# Side-chain substitutions in a minibinder against a Clostridium DUF1836 protein

The target was a DUF1836 domain-containing protein from Clostridium.

Target sequence: MSENLTIEDLQNQVNELTDKVDKLNEIVRLLCKSKMPDPRYPYSHWLLYKGIDNKLKRKLGYVLNILEMRFRGEAVEIPEKTSFVDDDLKQALYVNQKPTFGEVCVVLKSLLGEKCPSDVDTSILLMSLLREGRHVDLSTHLLVDASKNTDYSAHNFSQFI

Starting binder: DDELEDYLEAMLSSKNYKRVKKLAKENGKDISELAKVLDEISDFYGPNYDSVYKLVEKFIKEQ

Co-folded model of the target and the binder:
């Protein structure tokens, strides 16, 4: 008998882990169905609704922080360890200018893909941040910037700021 | 996980990350746990790298 894991042993481990993940997902689903979204935590609900895991959430948080620093006029620094942020994203993030709404749409689509594919999704994220009290000045700036261009669907959100 | 360490360095800058690694080792703290703490801070938006360092330093020194 082999002391190493066989293909069958590895498949049994995958099946067990998949079952545990399915059970956790069921609990999350039941919580989502049984509760109205808490109006105090719209960004946290947006993360759950989009299925954003902790790894992607950290990348999103970092991107938002760099955008906030740029908005405030603070110097930003390219990390020496390059694996955290893709090279294309680095080129878009590390500029010495206040961010624009159009730029943020591109950045978020690059980071989040189909979870944030459009200007509408970007505006919903910015509103969720604003309403939860995160990045308030940045989000307000970006939504105001969006309102100046009727090509963005987000221009309809600025009247609620 | 290596991505947690990369996150911590990105939020701190490379200079401050090296300081945090040394301080964490001296206090028996795990770098990955520090990255998770940084995730959970409700006011985290990091107006500059030194403010992020001060937050992490506080968590390392508070036992």
């Amino acid at each position: 008998m082999s002391e190493n894991l066989t293909i069958e042993d590895l498949q049994n481990q995958v099946n067990e882990l998949t079952d545990k993940v399915d059970k956790l997902n069921e609990i999350v689903r039941l919580l989502c169905k049984s509760k109205m979204p808490d109006p105090r935590y719209p960004y946290s609900h947006w993360l759950l609704y989009k299925g954003i895991d902790n790894k992607l959430k950290r990348k999103l948080g970092y991107v938002l922080n760099i955008l906030e620093m740029r908005f405030r006029g603070e110097a930003v620094e390219i990390p020496e360890k390059t694996s955290f942020v893709d090279d294309d994203l680095k080129q878009a993030l590390y500029v010495n200018q206040k961010p624009t709404f159009g730029e943020v749409c591109v950045v978020l689509k690059s980071l989040l893909g189909e979870k944030c594919p459009s200007d509408v999704d970007t505006s919903i994220l910015l509103m969720s941040l604003l309403r939860e009290g995160r990045h308030v000045d940045l989000s307000t700036h970006l939504l105001v910037d969006a309102s100046k261009n009727t090509d963005y669907s987000a221009h309809n959100f600025s009247q609620f700021i | 996980d290596d991505e947690l360490e990369d996150y911590l360095e990105a939020m701190l800058s490379s200079k401050n990350y090296k300081r945090v690694k040394k301080l964490a080792k001296e206090n028996g703290k795990d770098i990955s746990e520090l990255a998770k703490v940084l995730d959970e801070i409700s006011d985290f938006y990091g107006p500059n790298y030194d403010s992020v360092y001060k937050l992490v330093e506080k968590f390392i020194k508070e036992q």

All structures and effects on binding described here were predicted computationally rather than measured.

## 1. E5M and A10L

Predicted binding after E5M and A10L was reduced relative to the starting binder, the initial baseline. In the binder's first helix, E5 had formed a salt bridge with target K81, and A10 had rested against target Y62 and P79. Methionine cannot pair charges, and leucine may have crowded a snug site, but the mutant could not be placed reliably on the target.

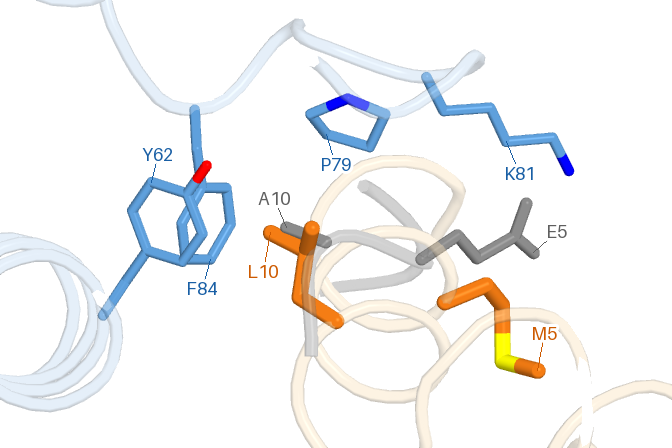
E5M and A10L near target Y62, P79 and K81, with old side chains gray, new ones orange and target residues blue. The close-ups each come from a single predicted structure, whose polar contacts are dashed; a bond that most other predictions lack is treated as absent in the text.

## 2. D6P and A10P

For the binder carrying D6P and A10P, the modelled association was disfavored relative to the baseline. D6 had hydrogen-bonded to target S83 and lain against K81 and F84. The new binding mode was uncertain. Proline lacks a backbone amide hydrogen, so these substitutions probably distorted the first helix as well as removing the bond to S83.

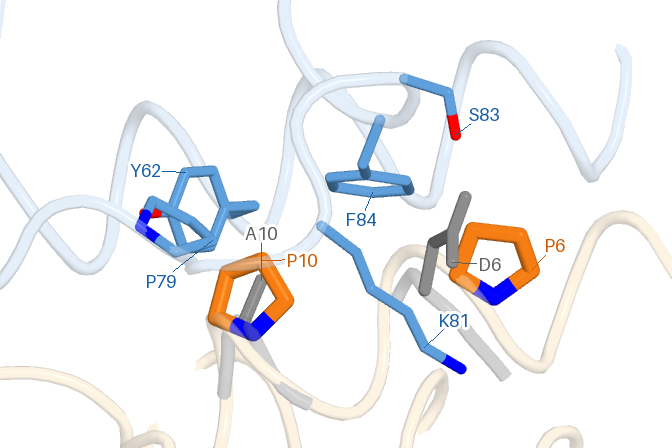
D6P and A10P, overlaid on the earlier pose, near target Y62, P79 and S83.

## 3. Y17D and Y49R

Here Y17D and Y49R were examined, and they diminished predicted binding. Y17, in the second helix, had only grazed target K81. Y49, in the fourth, had lain against target M69, V76 and E77 and hydrogen-bonded to the E77 backbone. No dependable complex emerged. Arginine plausibly suited this partly nonpolar patch less than an aromatic ring did, although Y17D may have contributed.

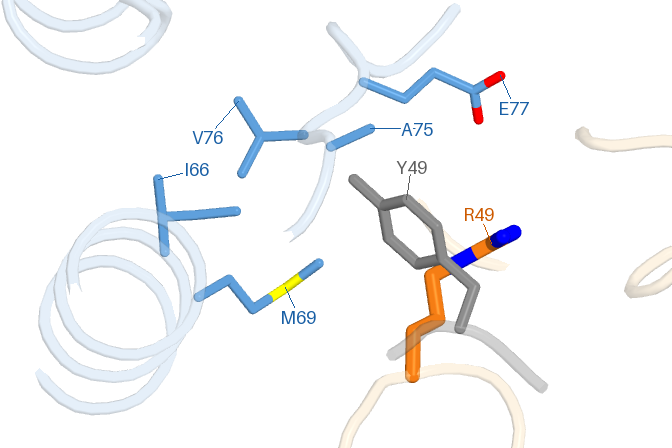
Y49R, overlaid on the earlier pose, beside target M69, V76 and E77.

## 4. Y7F, D39L and Y45Q

For the Y7F, D39L and Y45Q mutant, computed affinity declined. Target R58 had been held between binder Y7, which also touched F84, and a salt bridge from D39 in the third helix. Loop residue Y45 had merely brushed target N65. The mutant's position was unresolved, but losing the charge partner of R58 seemed a likelier cost than losing the Y7 hydroxyl.

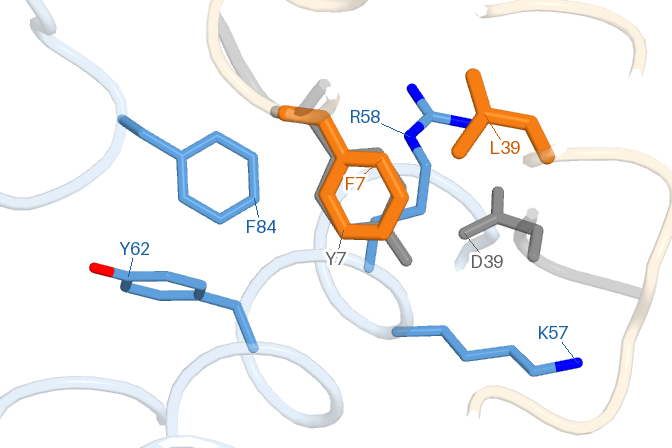
Y7F and D39L near target R58, Y62 and F84.

## 5. F44Y and G46A

I'd call F44Y with G46A a winner for predicted binding, and this mutant became the baseline. Both positions lay in a binder loop. F44 had made no steady contact, whereas Y44 just reached target R134; the faint contact at position 46 moved from target M69 to E68 and R72. Elsewhere, binder E9 gained contact with P79 and L4 lost its packing against R58. These small shifts explained little, though alanine may have stiffened the loop.

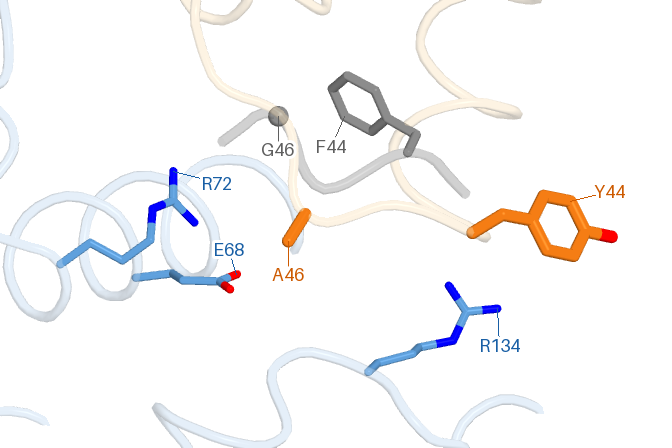
F44Y and G46A near target E68, R72 and R134, with the old binder overlaid on the new pose.

## 6. S13G and N48S

Predicted affinity for the S13G and N48S mutant went down. Both residues sat in loops, S13 skimming target E77 and N48 resting against target E74. The model found no trustworthy arrangement afterwards. Serine may have been too short to reach E74, and glycine may have loosened the link between the first two helices.

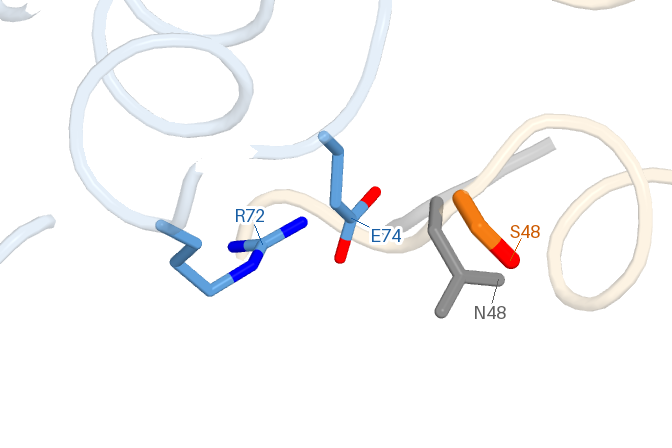
N48S beside target R72 and E74.

## 7. E9W and D39Q

Modelled binding after E9W and D39Q was sharply reduced, with no well-defined complex. Binder E9 had lain along target P79 to K81, hydrogen-bonding to the backbone of E80 and K81 despite the like charge of E80. Tryptophan cannot accept such bonds, and glutamine at 39 cannot form a salt bridge with target R58. Either loss could have mattered.

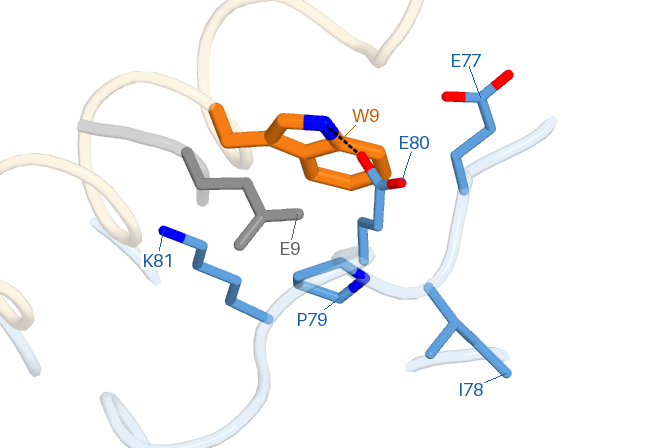
E9W beside target P79, E80 and K81.

## 8. E3K, E5D and S14Y

With E3K, E5D and S14Y, the predicted association was less favorable than the baseline's. Binder E3 had formed a salt bridge with target K55, whereas K3, presumably repelled, made no lasting contact. The shorter D5 lost the bridge to target K81. In the second helix, Y14 still leaned on target E80 but lacked the serine's hydrogen bond to its backbone. Each substitution thus gave up a polar interaction.

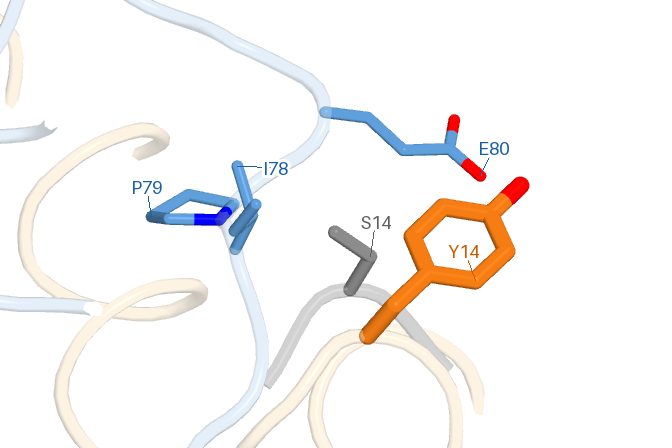
S14Y beside target P79 and E80.

## 9. E3D and S13G

The next mutant combined E3D and S13G, which diminished computed binding and left the pose in doubt. Aspartate kept the charge that had paired binder E3 with target K55, though with less reach. S13 had hardly touched the target, but S13G also appeared in mutant 6, so added loop flexibility was a possible common cause.

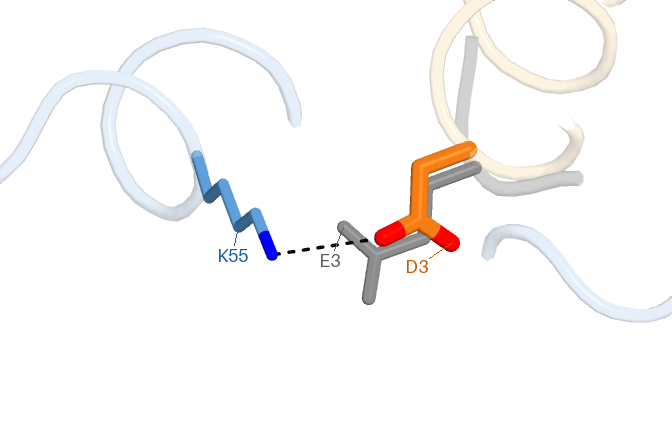
E3D beside target K55.

## 10. D39E and Y49R

For the D39E and Y49R mutant, predicted affinity declined steeply, and no reliable placement was found. Glutamate preserved the charge facing target R58 but lengthened the side chain, which can upset a salt bridge's geometry. Arginine again replaced the ring that had rested on target M69 and E77. The two effects could not be separated.

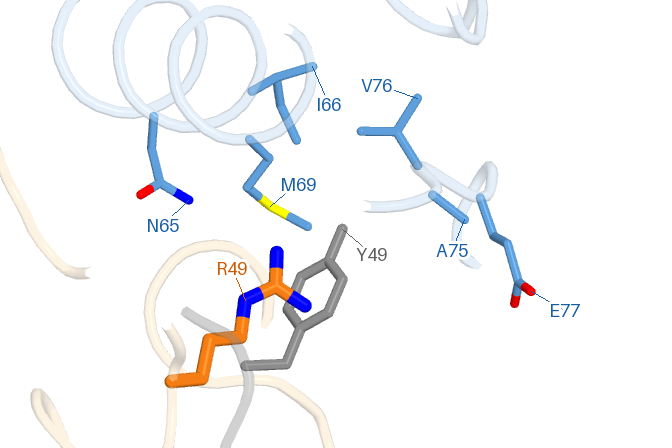
Y49R near target M69, V76 and E77.

## 11. D43A and Y45K

I'd call D43A with Y45K a winner by a wide margin in the predictions, and both were carried forward. D43, in the third helix, had formed salt bridges with target K57 and R134, plus a backbone hydrogen bond to R134. A43 only brushed G133 and R134, and neither residue at 45 made steady contact.

However, binder E40 now formed a salt bridge with R134, while S42 hydrogen-bonded to it and lay against it. Removing D43 may have freed the arginine for better-placed partners, although Y45K was not tested separately. A salt bridge is therefore not always worth keeping.

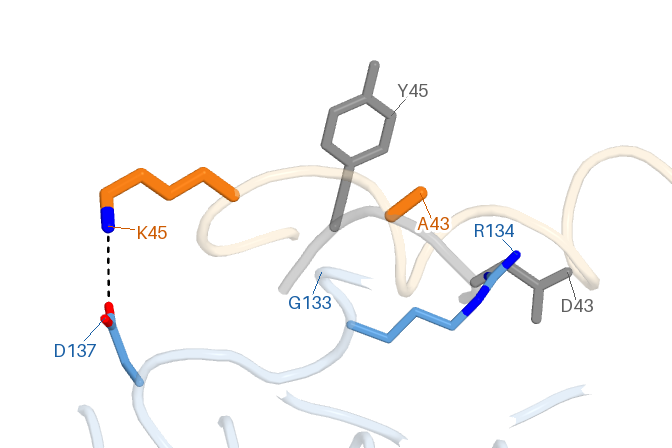
D43A and Y45K near target G133 and R134, with the old binder overlaid on the new pose.

## 12. M11F, K29V and Y49A

Predicted affinity for the M11F, K29V and Y49A mutant went down markedly, and the complex was poorly defined. Binder M11 had rested on target Y62, while loop residue K29 had no stable contact. Alanine at 49 removed both the ring covering target M69 and the hydroxyl available to the E77 backbone. That was a plausible cause, as was the rigid bulk of F11.

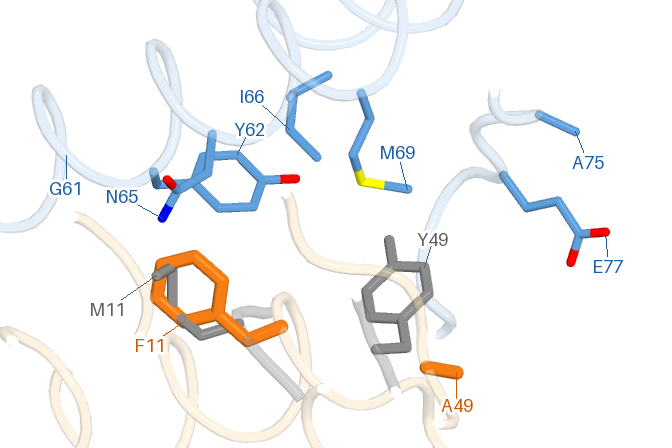
M11F and Y49A near target Y62, M69 and E77.

## 13. E3D and S14D

Computed binding after E3D and S14D was reduced. D3 still touched target K55, but its salt bridge moved to R58, and binder D1 and D2 paired with R58 and K55, respectively. D14 kept the bond to the target E80 backbone and reached P79, yet brought a negative charge close to E80. Meanwhile, binder E5 lost its bridge to K81, and E9 its bond to the E80 backbone. Repulsion may have unsettled this region enough to outweigh the new pairs.

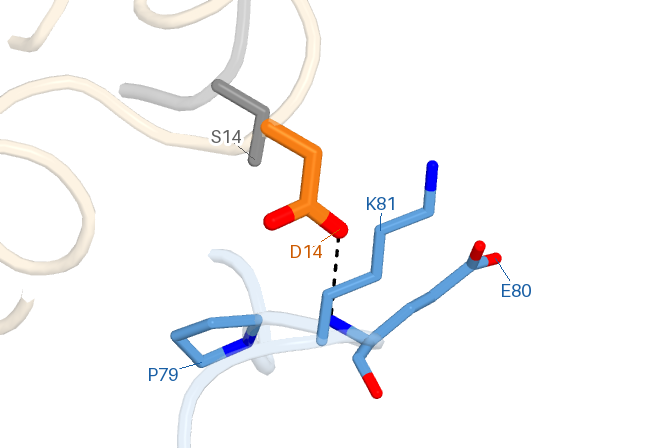
S14D beside target P79, E80 and K81.

## 14. E3D, E9D and K29V

For the binder carrying E3D, E9D and K29V, the predicted association was favored over the baseline, which it replaced. D3 retained the salt bridge with target K55, and V29, like the lysine, made no steady contact. D9 kept the backbone bonds to target E80 and K81, still near the E80 charge, but no longer packed against P79 or E80. Binder A10 gained contact with P79, while A46 lost contact with R72. The shorter acid at 9 may have let the helix settle better, though no substitution was isolated.

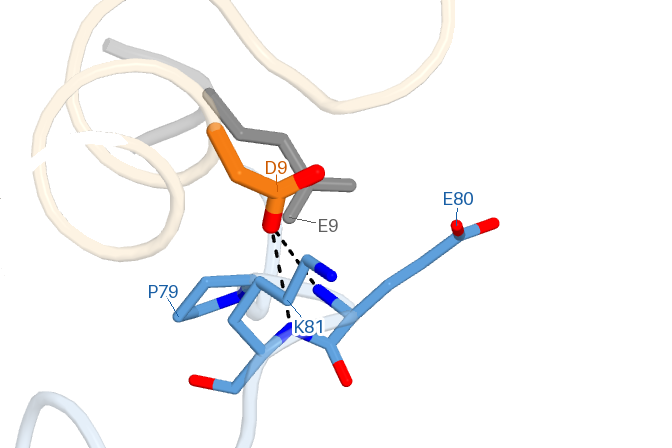
E9D beside target P79, E80 and K81.

## 15. D9E and M11F

Here D9E and M11F were examined, and predicted binding was greatly diminished. The restored glutamate bonded to the target K81 backbone but not to that of E80. F11 touched target Y62 and N65, as methionine had. Farther away, binder S42 lost its hold on R134 and H135. The ring may have shifted the binder, and the reversal at 9 may have added to the cost.

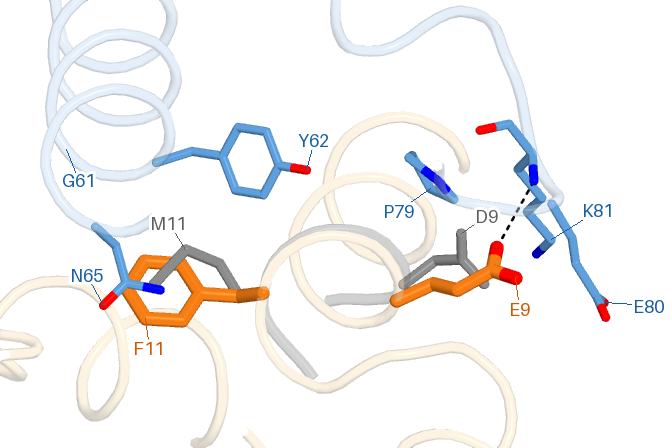
D9E and M11F near target Y62, N65, E80 and K81.

## 16. D6E and S14D

For the D6E and S14D mutant, modelled affinity declined sharply. E6 kept the hydrogen bond to target S83 and added one to the F84 backbone, but left K81. D14 again set a like charge beside target E80, and binder D9 lost its backbone bonds to E80 and K81. The resemblance to mutant 13 suggested that an extra acid at 14 disturbed position 9's hold on this loop.

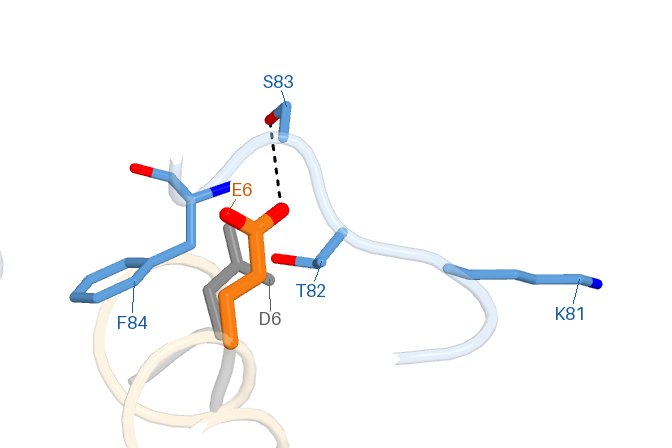
D6E beside target K81, S83 and F84.

## 17. S42G and A43L

I'd call S42G with A43L a heavy loser for predicted binding. Binder S42 had hydrogen-bonded to target R134 and touched H135, while A43 had only grazed R134. The mutant's orientation was uncertain. Glycine removes the hydroxyl and tends to weaken helices, and leucine may have crowded the arginine.

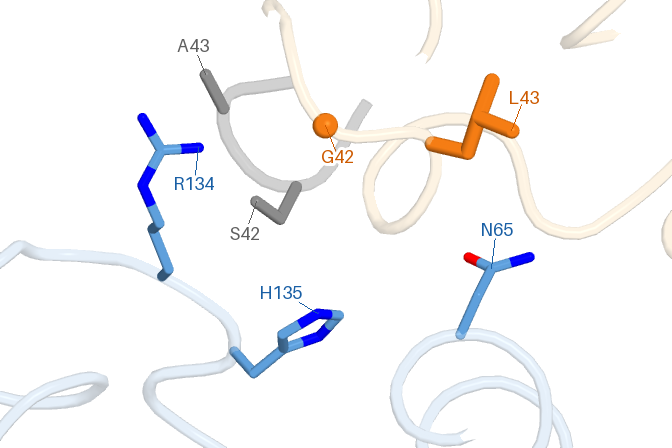
S42G and A43L, overlaid on the earlier pose, near target R134 and H135.

## 18. L4Q and N48M

Predicted affinity for the L4Q and N48M mutant fell substantially, with no credible complex. Binder L4 had made only glancing contact with target R58, and N48 had rested on target E74. Methionine may have suited that acidic neighbor less than a polar amide, but these modest contacts did not explain so large a drop.

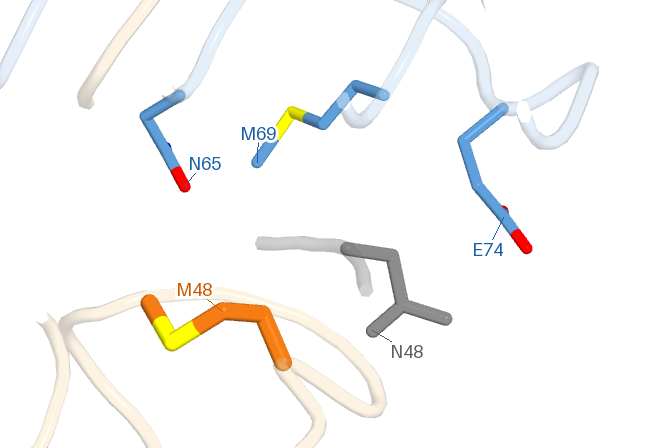
N48M, overlaid on the earlier pose, near target M69 and E74.

## 19. A35I and Y49E

Predicted binding after A35I and Y49E was strongly reduced, and the pose was unresolved. A35, in the third helix, had just reached target R58, where a branched isoleucine might not fit. Glutamate at 49 removed the ring from target M69 and V76 and introduced a charge that E77 could repel.

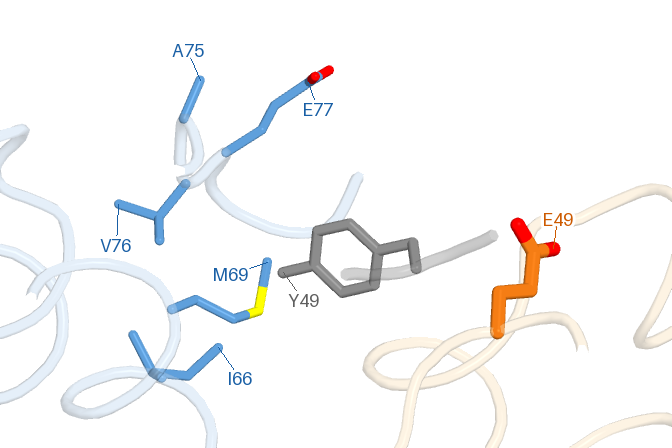
Y49E near target M69, V76 and E77.

## The best design and what the predictions favor

Mutant 14 was the best overall, carrying E3D, E9D, K29V, D43A, F44Y, Y45K and G46A. Its interface was modelled with confidence, and its predicted binding was far better than the starting binder's.

Final binder: DDDLEDYLDAMLSSKNYKRVKKLAKENGVDISELAKVLDEISAYKAPNYDSVYKLVEKFIKEQ

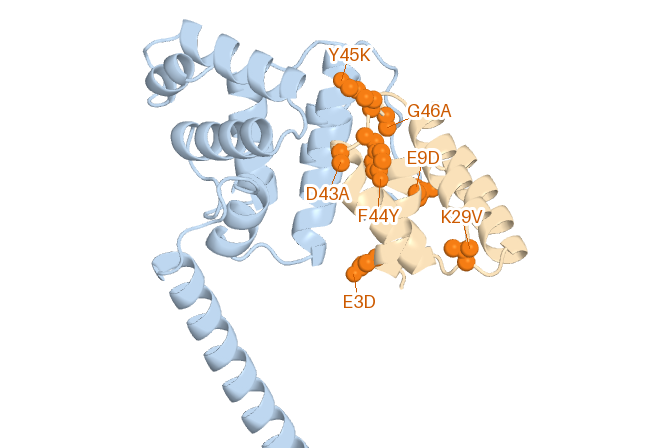
The final complex, with the target pale blue, the binder pale orange and side chains that differ from the start as orange spheres.

Because substitutions always came in groups, the preferences at single positions remain inferences. The predictions favored acids at binder positions 3, 39 and 40, facing target K55, R58 and R134. R134 was best served with serine at 42 and a small, neutral residue at 43. Along the target loop from E80 to F84, they favored short hydrogen-bonding side chains: D6, D9 and an uncharged S14.

The nonpolar contacts came from binder Y7 against target R58 and F84, a small A10 against Y62, P79 and F84, and a flexible M11 against Y62 and N65. Y49 offered both a ring for target M69 and V76 and a hydrogen bond to the E77 backbone, with the polar N48 next to it touching E74.

The predictions argued against proline in the first helix, glycine at 13 or 42, extra bulk at 9, 10, 11 or 43, a positive charge facing target K55 and a further acid beside target E80. Every mutant that replaced binder D39, N48 or Y49 was also predicted to bind less well.